# Self-Study: Reading Mutations in a Minibinder Against Glutathione S-Transferase

## The starting design and how it sits

The target is a glutathione S-transferase from Sphingomonadales, from a family of enzymes best known for joining glutathione to other molecules.

Target sequence: MKLYTSRGVANGRKVRAVASHLRLKLDLIWLDYFTGDVFSDAFARLNPTLRLPVLDDDGFLLWESTAIIQYLCGKVPGNDLYPEDPRVRADINRWLSWDLAHYNQHYSLLSLESVVKPKLLGLPNDEQAIRWAIPHLHANAAILDAHLSGRRYMVGDRISLADYAIGASEFFQHRLPFDWSGYPNINAFYDLMRAEPHLASTAVEPEEMGRRPEGARPFMEQSDPSSAARRFDHSAA

The binder is a 71-residue minibinder built from three helices.

Starting design: MKFDFSLLSPEDAMRLVYFLSKMKTPEAEKIIKSLLKFVEKMLKKTDKPFSKEFFEVQIEIIKEKLKKMKE

Every structure and every verdict on binding below comes from computed prediction; nothing here has been measured.

In the modelled complex, helix 1 and helix 3 of the binder do most of the work. On helix 1, E11, M14, R15 and Y18 lie against the target's F39, with Y33, L50 and R51 close by. Charge pairs frame this patch: binder D12 with target R51, and binder K22 with target D41. Y18 also hydrogen-bonds to D41. On helix 3, F54 meets the target's L121, F55 meets L123 and V57 meets T35, while E53 pairs with R211. S9 and P10, where the first loop runs into helix 1, cover L112, L121 and L123.

Each trial changes the working design, meaning the best one so far. Try to answer each question before reading on.

## Trial 1: E11V and R15Y

Label the E11V, R15Y variant as gain, loss or neutral with respect to predicted binding.

Result: Loss, by prediction; the working design stays as it was. Both positions are on helix 1. V11 still touches the target's Y33 and F39, as E11 does. Y15 keeps R15's contacts with F39, L50 and R51 and its hydrogen bond to the backbone of L50, and adds one to R51. The listed contacts therefore don't explain the drop, and the pair can't be separated.

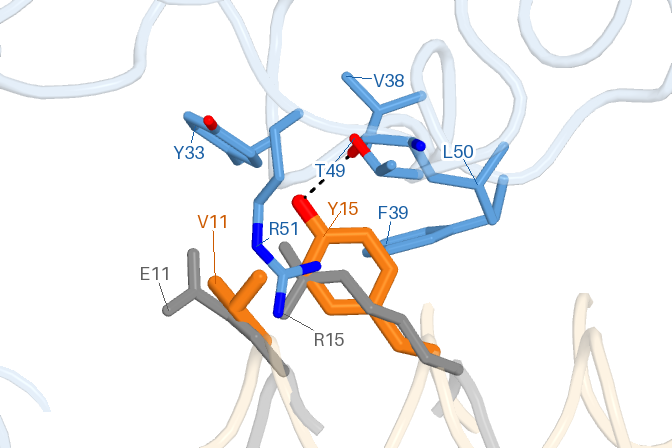
Close-up of E11V and R15Y, with the old side chains gray, the new ones orange and target residues Y33, V38, F39, T49, L50 and R51 blue. Here and below, any dashes link polar atoms that lie close in one sampled model; only those that persist from model to model count as bonds in the text.

## Trial 2: F19E, F50R and V57I

Would F19E, F50R and V57I together help or hurt the predicted interaction with the target?

Result: Hurt, according to the model, so the working design is unchanged. On helix 1, F19 rests on the target's L50, and E19 has no lasting contact. At the start of helix 3, F50 only grazes F34, L120 and L121; R50 lies on F34 and E207 instead. I57 keeps V57's contact with T35. Binder K22 also loses its salt bridge with D41, though K65 picks one up. A likely factor is the charged E19 replacing a greasy ring beside L50, but three mutations share the result.

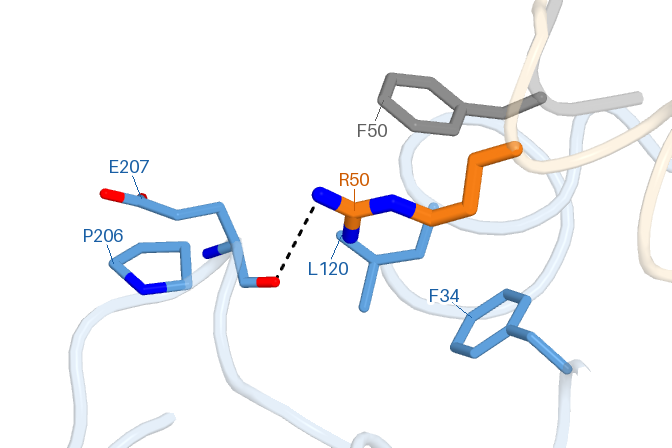
Close-up of F50R, with target residues F34, L120, P206 and E207.

## Trial 3: F50V and E53L

Determine whether predicted binding rises after F50V and E53L.

Result: No, it stays about flat in the prediction, and the working design is kept. Both residues are on helix 3. V50 settles on the target's L121, which F50 only grazes. L53 gives up E53's salt bridge with R211 and finds no steady partner. Elsewhere, F54 gains contact with L123, while S9 loses L112 and P10 loses L121. The lost charge pair may be offset by the other shifts, or may matter little; this trial can't say which.

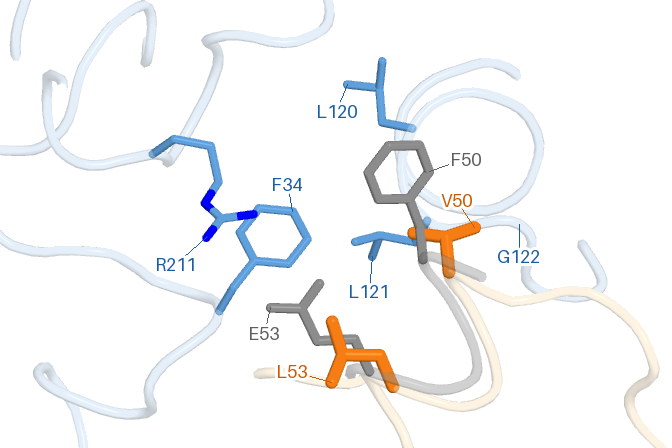
Close-up of F50V and E53L, with target residues F34, L120, L121, G122 and R211.

## Trial 4: L7S and F54M

Do L7S and F54M impair predicted binding of this binder to the target?

Result: No, binding is predicted to improve, and both mutations join the working design. In the first loop, L7 makes little contact with the target's D126, whereas S7 hydrogen-bonds to it. A small polar side chain plausibly suits an acidic neighbour better than a greasy one. On helix 3, M54 keeps F54's contact with L121 and also reaches F34. Around them, F19 gains T49, K45 gains P124, and T46 gains a hydrogen bond to the backbone of L121. The two mutations share the credit.

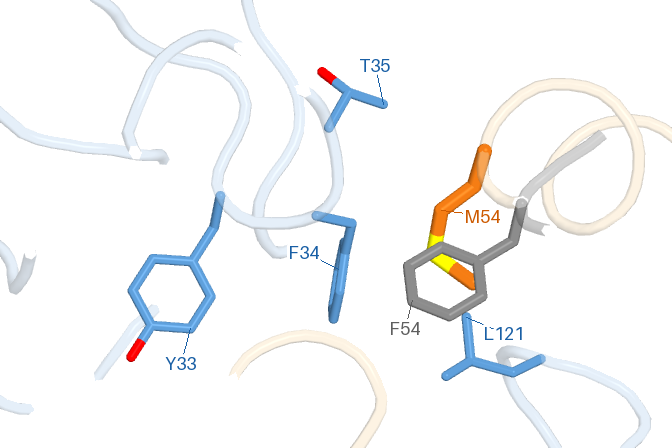
Close-up of F54M, with target residues Y33, F34, T35 and L121.

## Trial 5: R15V, F50V and S51V

If we make R15V, F50V and S51V, do we lose predicted affinity?

Result: Yes, the computed affinity falls sharply, and the mutations are dropped. In the working design, R15 hydrogen-bonds to the target's Y33 and to the backbone of L50, and lies along F39, L50 and R51. V15 keeps only F39 and L50. V50 retains F34 but loses L121 and R211. V51 still touches L121 without S51's hydrogen bond to its backbone. Valine can't replace the side-chain hydrogen bonds lost at 15 and 51, a probable but unisolated cause.

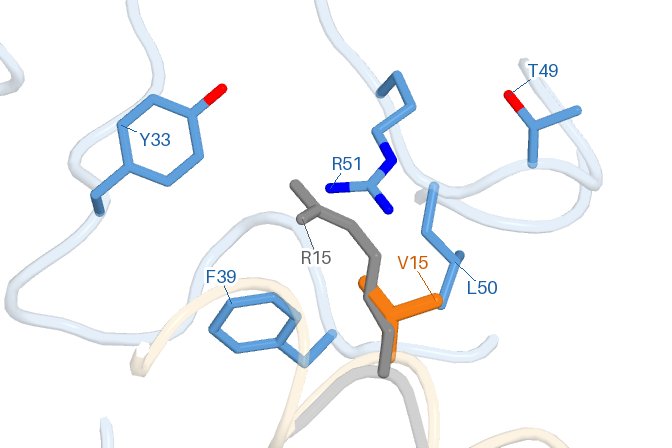
Close-up of R15V, with target residues Y33, F39, T49, L50 and R51.

## Trial 6: S6E, S9F and E11K

Label the S6E, S9F, E11K variant as gain, loss or neutral with respect to predicted binding.

Result: Loss, in the model's ranking, and the working design stands. E6 keeps the hydrogen bond that the binder's backbone makes to target K117. F9 spreads from L112 alone to Y33, F34, V116 and L121 as well. K11 still touches Y33 and F39, but now sits near R51 with the same positive charge. That repulsion may contribute, as may S7's lost hydrogen bond to D126. More contact at position 9 doesn't rescue the set.

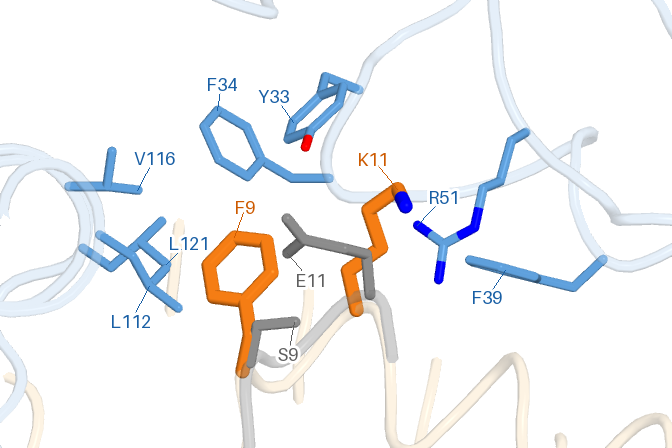
Close-up of S9F and E11K, with target residues Y33, F34, F39, R51, L112, V116 and L121.

## Trial 7: E11K, M14A and F55H

Would E11K, M14A and F55H help or hurt the predicted interaction?

Result: Hurt, and badly, by prediction; nothing is carried forward. All three residues keep their partners: K11 has the target's Y33 and F39, A14 has F39, and H55 has L123. What changes is the character of the side chains. Alanine is much smaller than methionine, and histidine is more polar than phenylalanine, so both probably bury less greasy surface against F39 and L123. The share owed to each mutation is unknown.

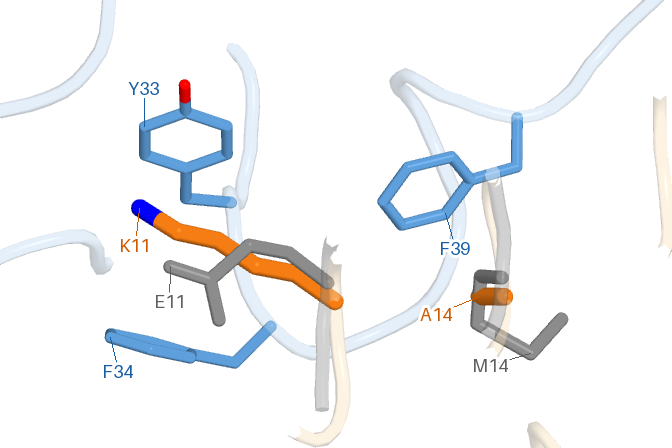
Close-up of E11K and M14A, with target residues Y33, F34 and F39.

## Trial 8: R15L and K48M

Determine whether predicted binding rises after R15L and K48M.

Result: No, it falls steeply in the prediction, and the working design remains. L15 holds on to the target's F39 and L50 but loses R15's hydrogen bonds to Y33 and to the backbone of L50. In the loop before helix 3, K48 lies across L120, L121 and G122, while M48 touches only L121. Leucine is greasy enough for the patch but can't hydrogen-bond through its side chain, which probably costs binding here.

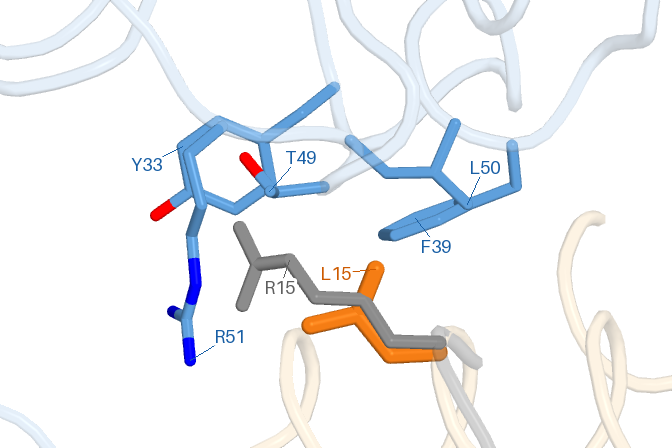
Close-up of R15L, with target residues Y33, F39, T49, L50 and R51.

## Trial 9: K45E and K65E

Do K45E and K65E impair predicted binding?

Result: No; binding is left about where it was, in the model's view, and the working design is kept. On helix 2, K45 rests against the target's P124, and E45 does the same. On helix 3, neither K65 nor E65 has a steady target contact. Reversing the charge at both sites appears tolerable, perhaps because neither lysine is pairing with a target charge in this design.

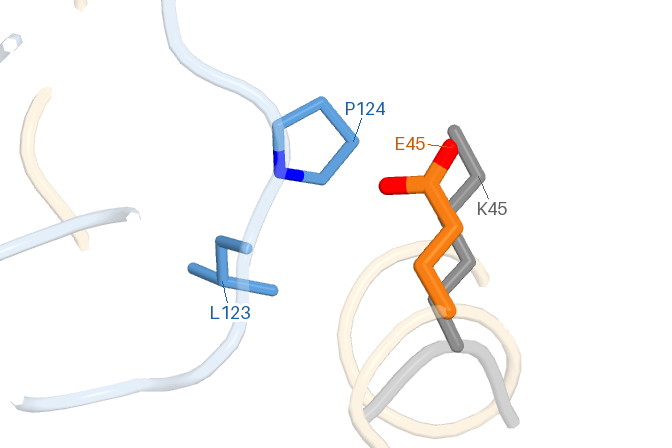
Close-up of K45E, with target residues L123 and P124.

## Trial 10: Y18W and F50W

If we make Y18W and F50W, do we lose predicted affinity?

Result: Yes, the predicted affinity drops a long way, and neither mutation is kept. W18 keeps Y18's contacts with the target's S40, D41, A44 and L50 and adds F39, but loses the hydrogen bond to D41. W50 keeps F34 and R211 and loses L121. Tryptophan is bulkier than either residue it replaces, and at 18 the extra surface doesn't seem to repay the lost hydrogen bond. The two swaps aren't tested apart.

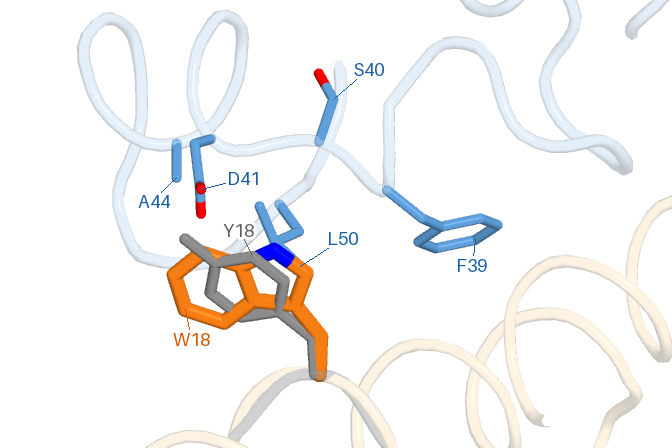
Close-up of Y18W, with target residues F39, S40, D41, A44 and L50.

## Trial 11: R15I, I61S and K65R

Label the R15I, I61S, K65R variant as gain, loss or neutral with respect to predicted binding.

Result: Loss, and a large one as modelled; the working design stays. I15 keeps contact with the target's F39, L50 and R51, yet both of R15's hydrogen bonds vanish. On helix 3, I61 merely brushes G36 and S61 touches nothing steadily, while R65 gains a hydrogen bond to the backbone of F39. That gain doesn't compensate. Losing the polar end of R15 is the likeliest reason, though contacts at T49, L123 and P124 go too.

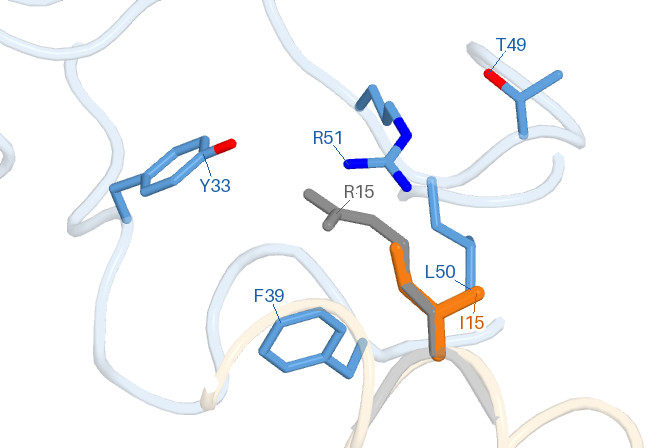
Close-up of R15I, with target residues Y33, F39, T49, L50 and R51.

## Trial 12: S6Y, D12L and R15M

Would S6Y, D12L and R15M help or hurt the predicted interaction?

Result: Hurt, again heavily in the prediction, so the working design is untouched. Y6 keeps the backbone hydrogen bond to target K117 and adds contact with P124. L12 loses D12's salt bridge with R51 and has no steady contact of its own. M15 still lies on F39, L50 and R51 but makes neither of R15's hydrogen bonds. Two uncharged side chains replace two charged ones, which plausibly outweighs the gain at position 6.

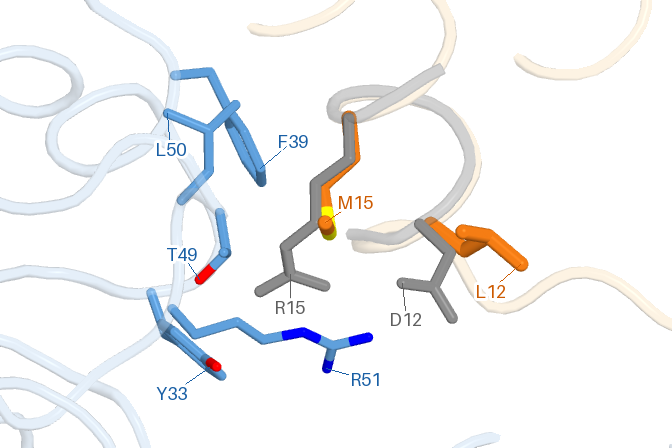
Close-up of D12L and R15M, with target residues Y33, F39, T49, L50 and R51.

## Trial 13: K2Q, F19H and Q58Y

Determine whether predicted binding rises after K2Q, F19H and Q58Y.

Result: Yes, it is predicted to rise, and all three mutations enter the working design. Position 2, near the start of the chain, has no steady target contact before or after. On helix 1, F19 rests on the target's T49 and L50; H19 hydrogen-bonds to the backbone of P48 instead. On helix 3, Q58 hydrogen-bonds to the backbone of F34, while Y58 does so to that of Y33 and also lies on F39. An aromatic ring that keeps a polar group suits this spot, it seems, but the gain is shared.

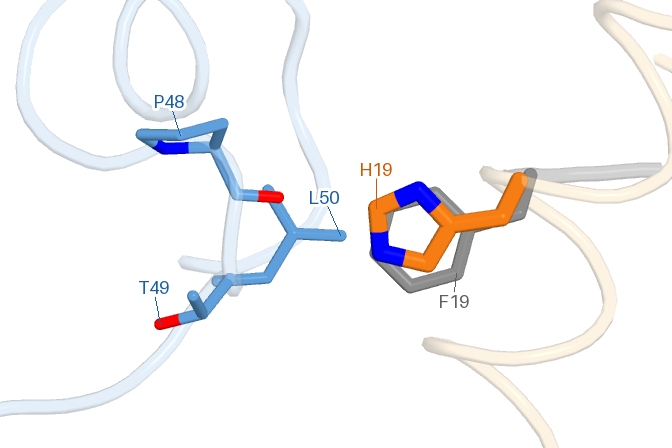
Close-up of F19H, with target residues P48, T49 and L50.

## Trial 14: M14Y, M42Y and T46V

Do M14Y, M42Y and T46V impair predicted binding?

Result: Yes, binding is severely impaired in the prediction, and the working design holds. Y14 keeps the target's F39 and adds L50 and a hydrogen bond to F39's backbone. Y42 keeps L123 and adds P124, including its backbone. V46 loses T46's hydrogen bond to the backbone of L121 and touches L123 instead. That loss may count, but the gains at 14 and 42 leave the size of the fall unexplained.

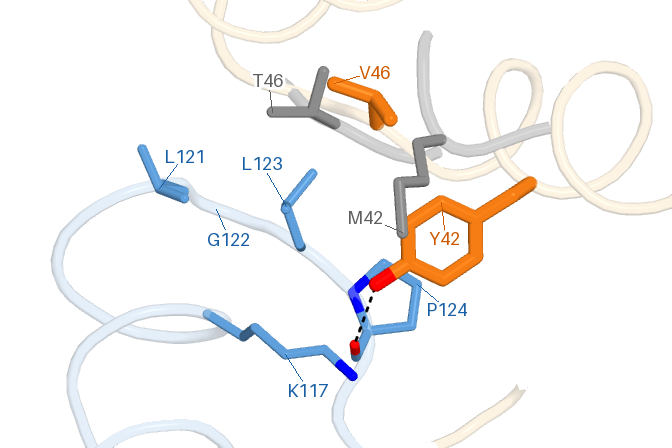
Close-up of M42Y and T46V, with target residues K117, L121, G122, L123 and P124.

## Trial 15: E11F, Y18I and T46Y

If we make E11F, Y18I and T46Y, do we lose predicted affinity?

Result: Yes, affinity is predicted to fall, and the set is rejected. F11 keeps the target's Y33 and F39 and adds L121. I18 touches F39 and L50 but gives up D41, both the contact and the hydrogen bond, along with A44. Y46 lies on G122, L123 and P124 without T46's hydrogen bond to the backbone of L121. K22 loses its salt bridge with D41 as well. Isoleucine has nothing polar to offer D41, a probable part of the cost.

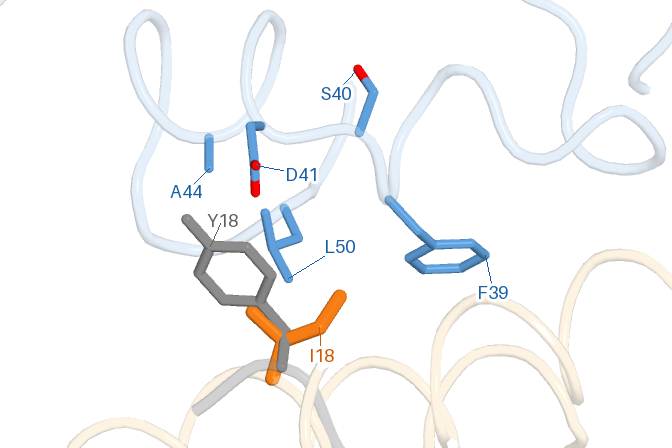
Close-up of Y18I, with target residues F39, S40, D41, A44 and L50.

## Trial 16: H19K and K22R

Label the H19K, K22R variant as gain, loss or neutral with respect to predicted binding.

Result: Loss, on the computed ranking, and the working design is retained. Both residues are on helix 1. K19 has no steady contact, so H19's hydrogen bond to the backbone of target P48 is gone. R22 carries the same charge as K22 but doesn't form the salt bridge with D41. Matching the charge isn't enough if the new side chain fails to pair, and the two losses together probably account for the result.

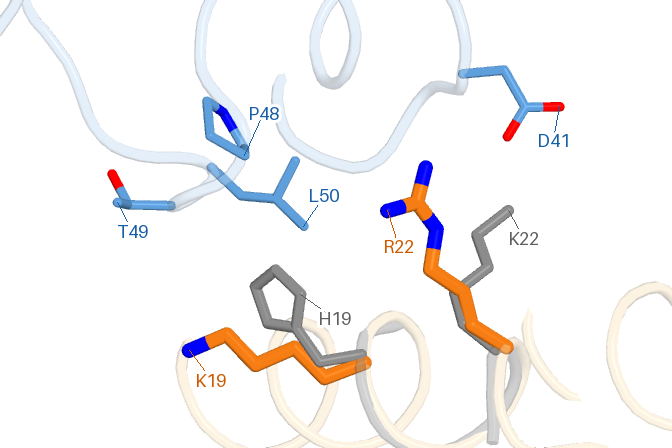
Close-up of H19K and K22R, with target residues D41, P48, T49 and L50.

## Trial 17: H19K, F50L and V57N

Would H19K, F50L and V57N help or hurt the predicted interaction?

Result: Neither, really; the prediction is about level, and the working design is kept. K19 again loses the hydrogen bond to the backbone of the target's P48. L50 keeps F50's contact with F34 but not the one with R211. N57 gains a hydrogen bond to the backbone of F34, where V57 only skims F34 and T35. M54 also regains L121, and Y58 and I61 reach G36. Gains on helix 3 may balance the loss at 19.

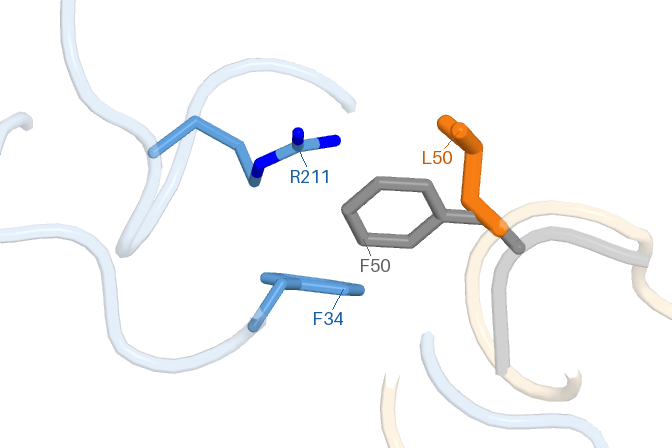
Close-up of F50L, with target residues F34 and R211.

## Trial 18: E11F, F50I and S51V

Determine whether predicted binding rises after E11F, F50I and S51V.

Result: Yes, it rises in the prediction, and the three mutations are carried forward. F11 keeps the target's Y33 and F39 and adds L121, while R15 regains a hydrogen bond to Y33. I50 keeps F34 and drops R211. V51 gives up S51's hydrogen bond to the backbone of L121 but touches both F34 and L121. Greasier side chains plausibly suit this largely nonpolar patch, though no single mutation can claim the gain.

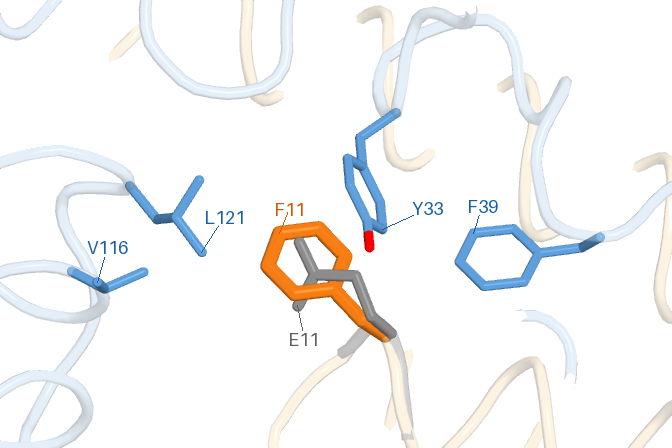
Close-up of E11F, with target residues Y33, F39, V116 and L121.

## The overall best design

The last working design is the overall best, and it is predicted to bind far better than the start. It carries K2Q, L7S, E11F, F19H, F50I, S51V, F54M and Q58Y.

Final design: MQFDFSSLSPFDAMRLVYHLSKMKTPEAEKIIKSLLKFVEKMLKKTDKPIVKEMFEVYIEIIKEKLKKMKE

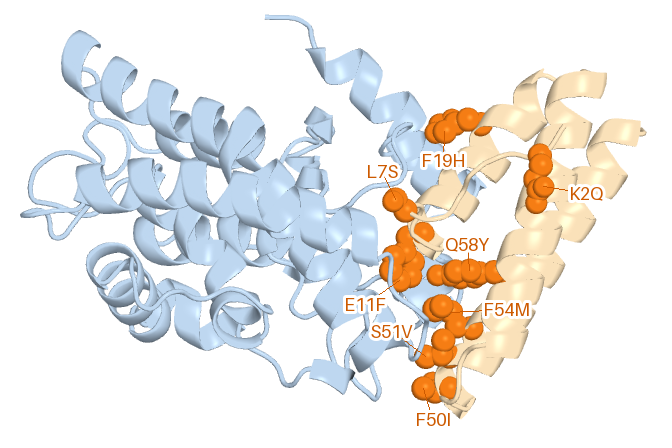
The whole final complex, with the target pale blue, the binder pale orange and the side chains that differ from the start shown as orange spheres.

## What this target wants from a binder

The predictions favor a binder whose helix 1 combines greasy contact with well-placed polar groups. Position 15 is the clearest case. Arginine reaches the target's Y33 and the backbone of L50 while lying along F39. Valine, leucine, isoleucine and methionine all lose those hydrogen bonds, and every set containing one falls far. Tyrosine, which keeps the bond to L50, falls less, but it too is never tested alone.

Position 18 favors tyrosine, which can both touch the target's L50 and hydrogen-bond to D41; tryptophan and isoleucine lose that bond in sets that fare worse. Acidic D12 facing R51 and basic K22 facing D41 look worth keeping. At 11, phenylalanine appears in both a losing and a winning set, so it depends on its company, while lysine appears only in losing ones. M14 is best left alone, on present evidence.

On helix 3, modest greasy side chains at 50, 51 and 54 suit F34 and L121. Position 50 tolerates leucine and isoleucine, gives mixed results with valine, and does poorly in sets with arginine or tryptophan. Y58 adds a ring against F39 along with a hydrogen bond. In the loops, S7 facing D126 and T46 facing the backbone of L121 favor small polar side chains.

The main things to avoid are swapping a hydrogen-bonding side chain for a purely greasy one on helix 1, and counting contacts as if more were always better. S51V shows the limits of any such rule: it sits in one set that falls far and in another that improves.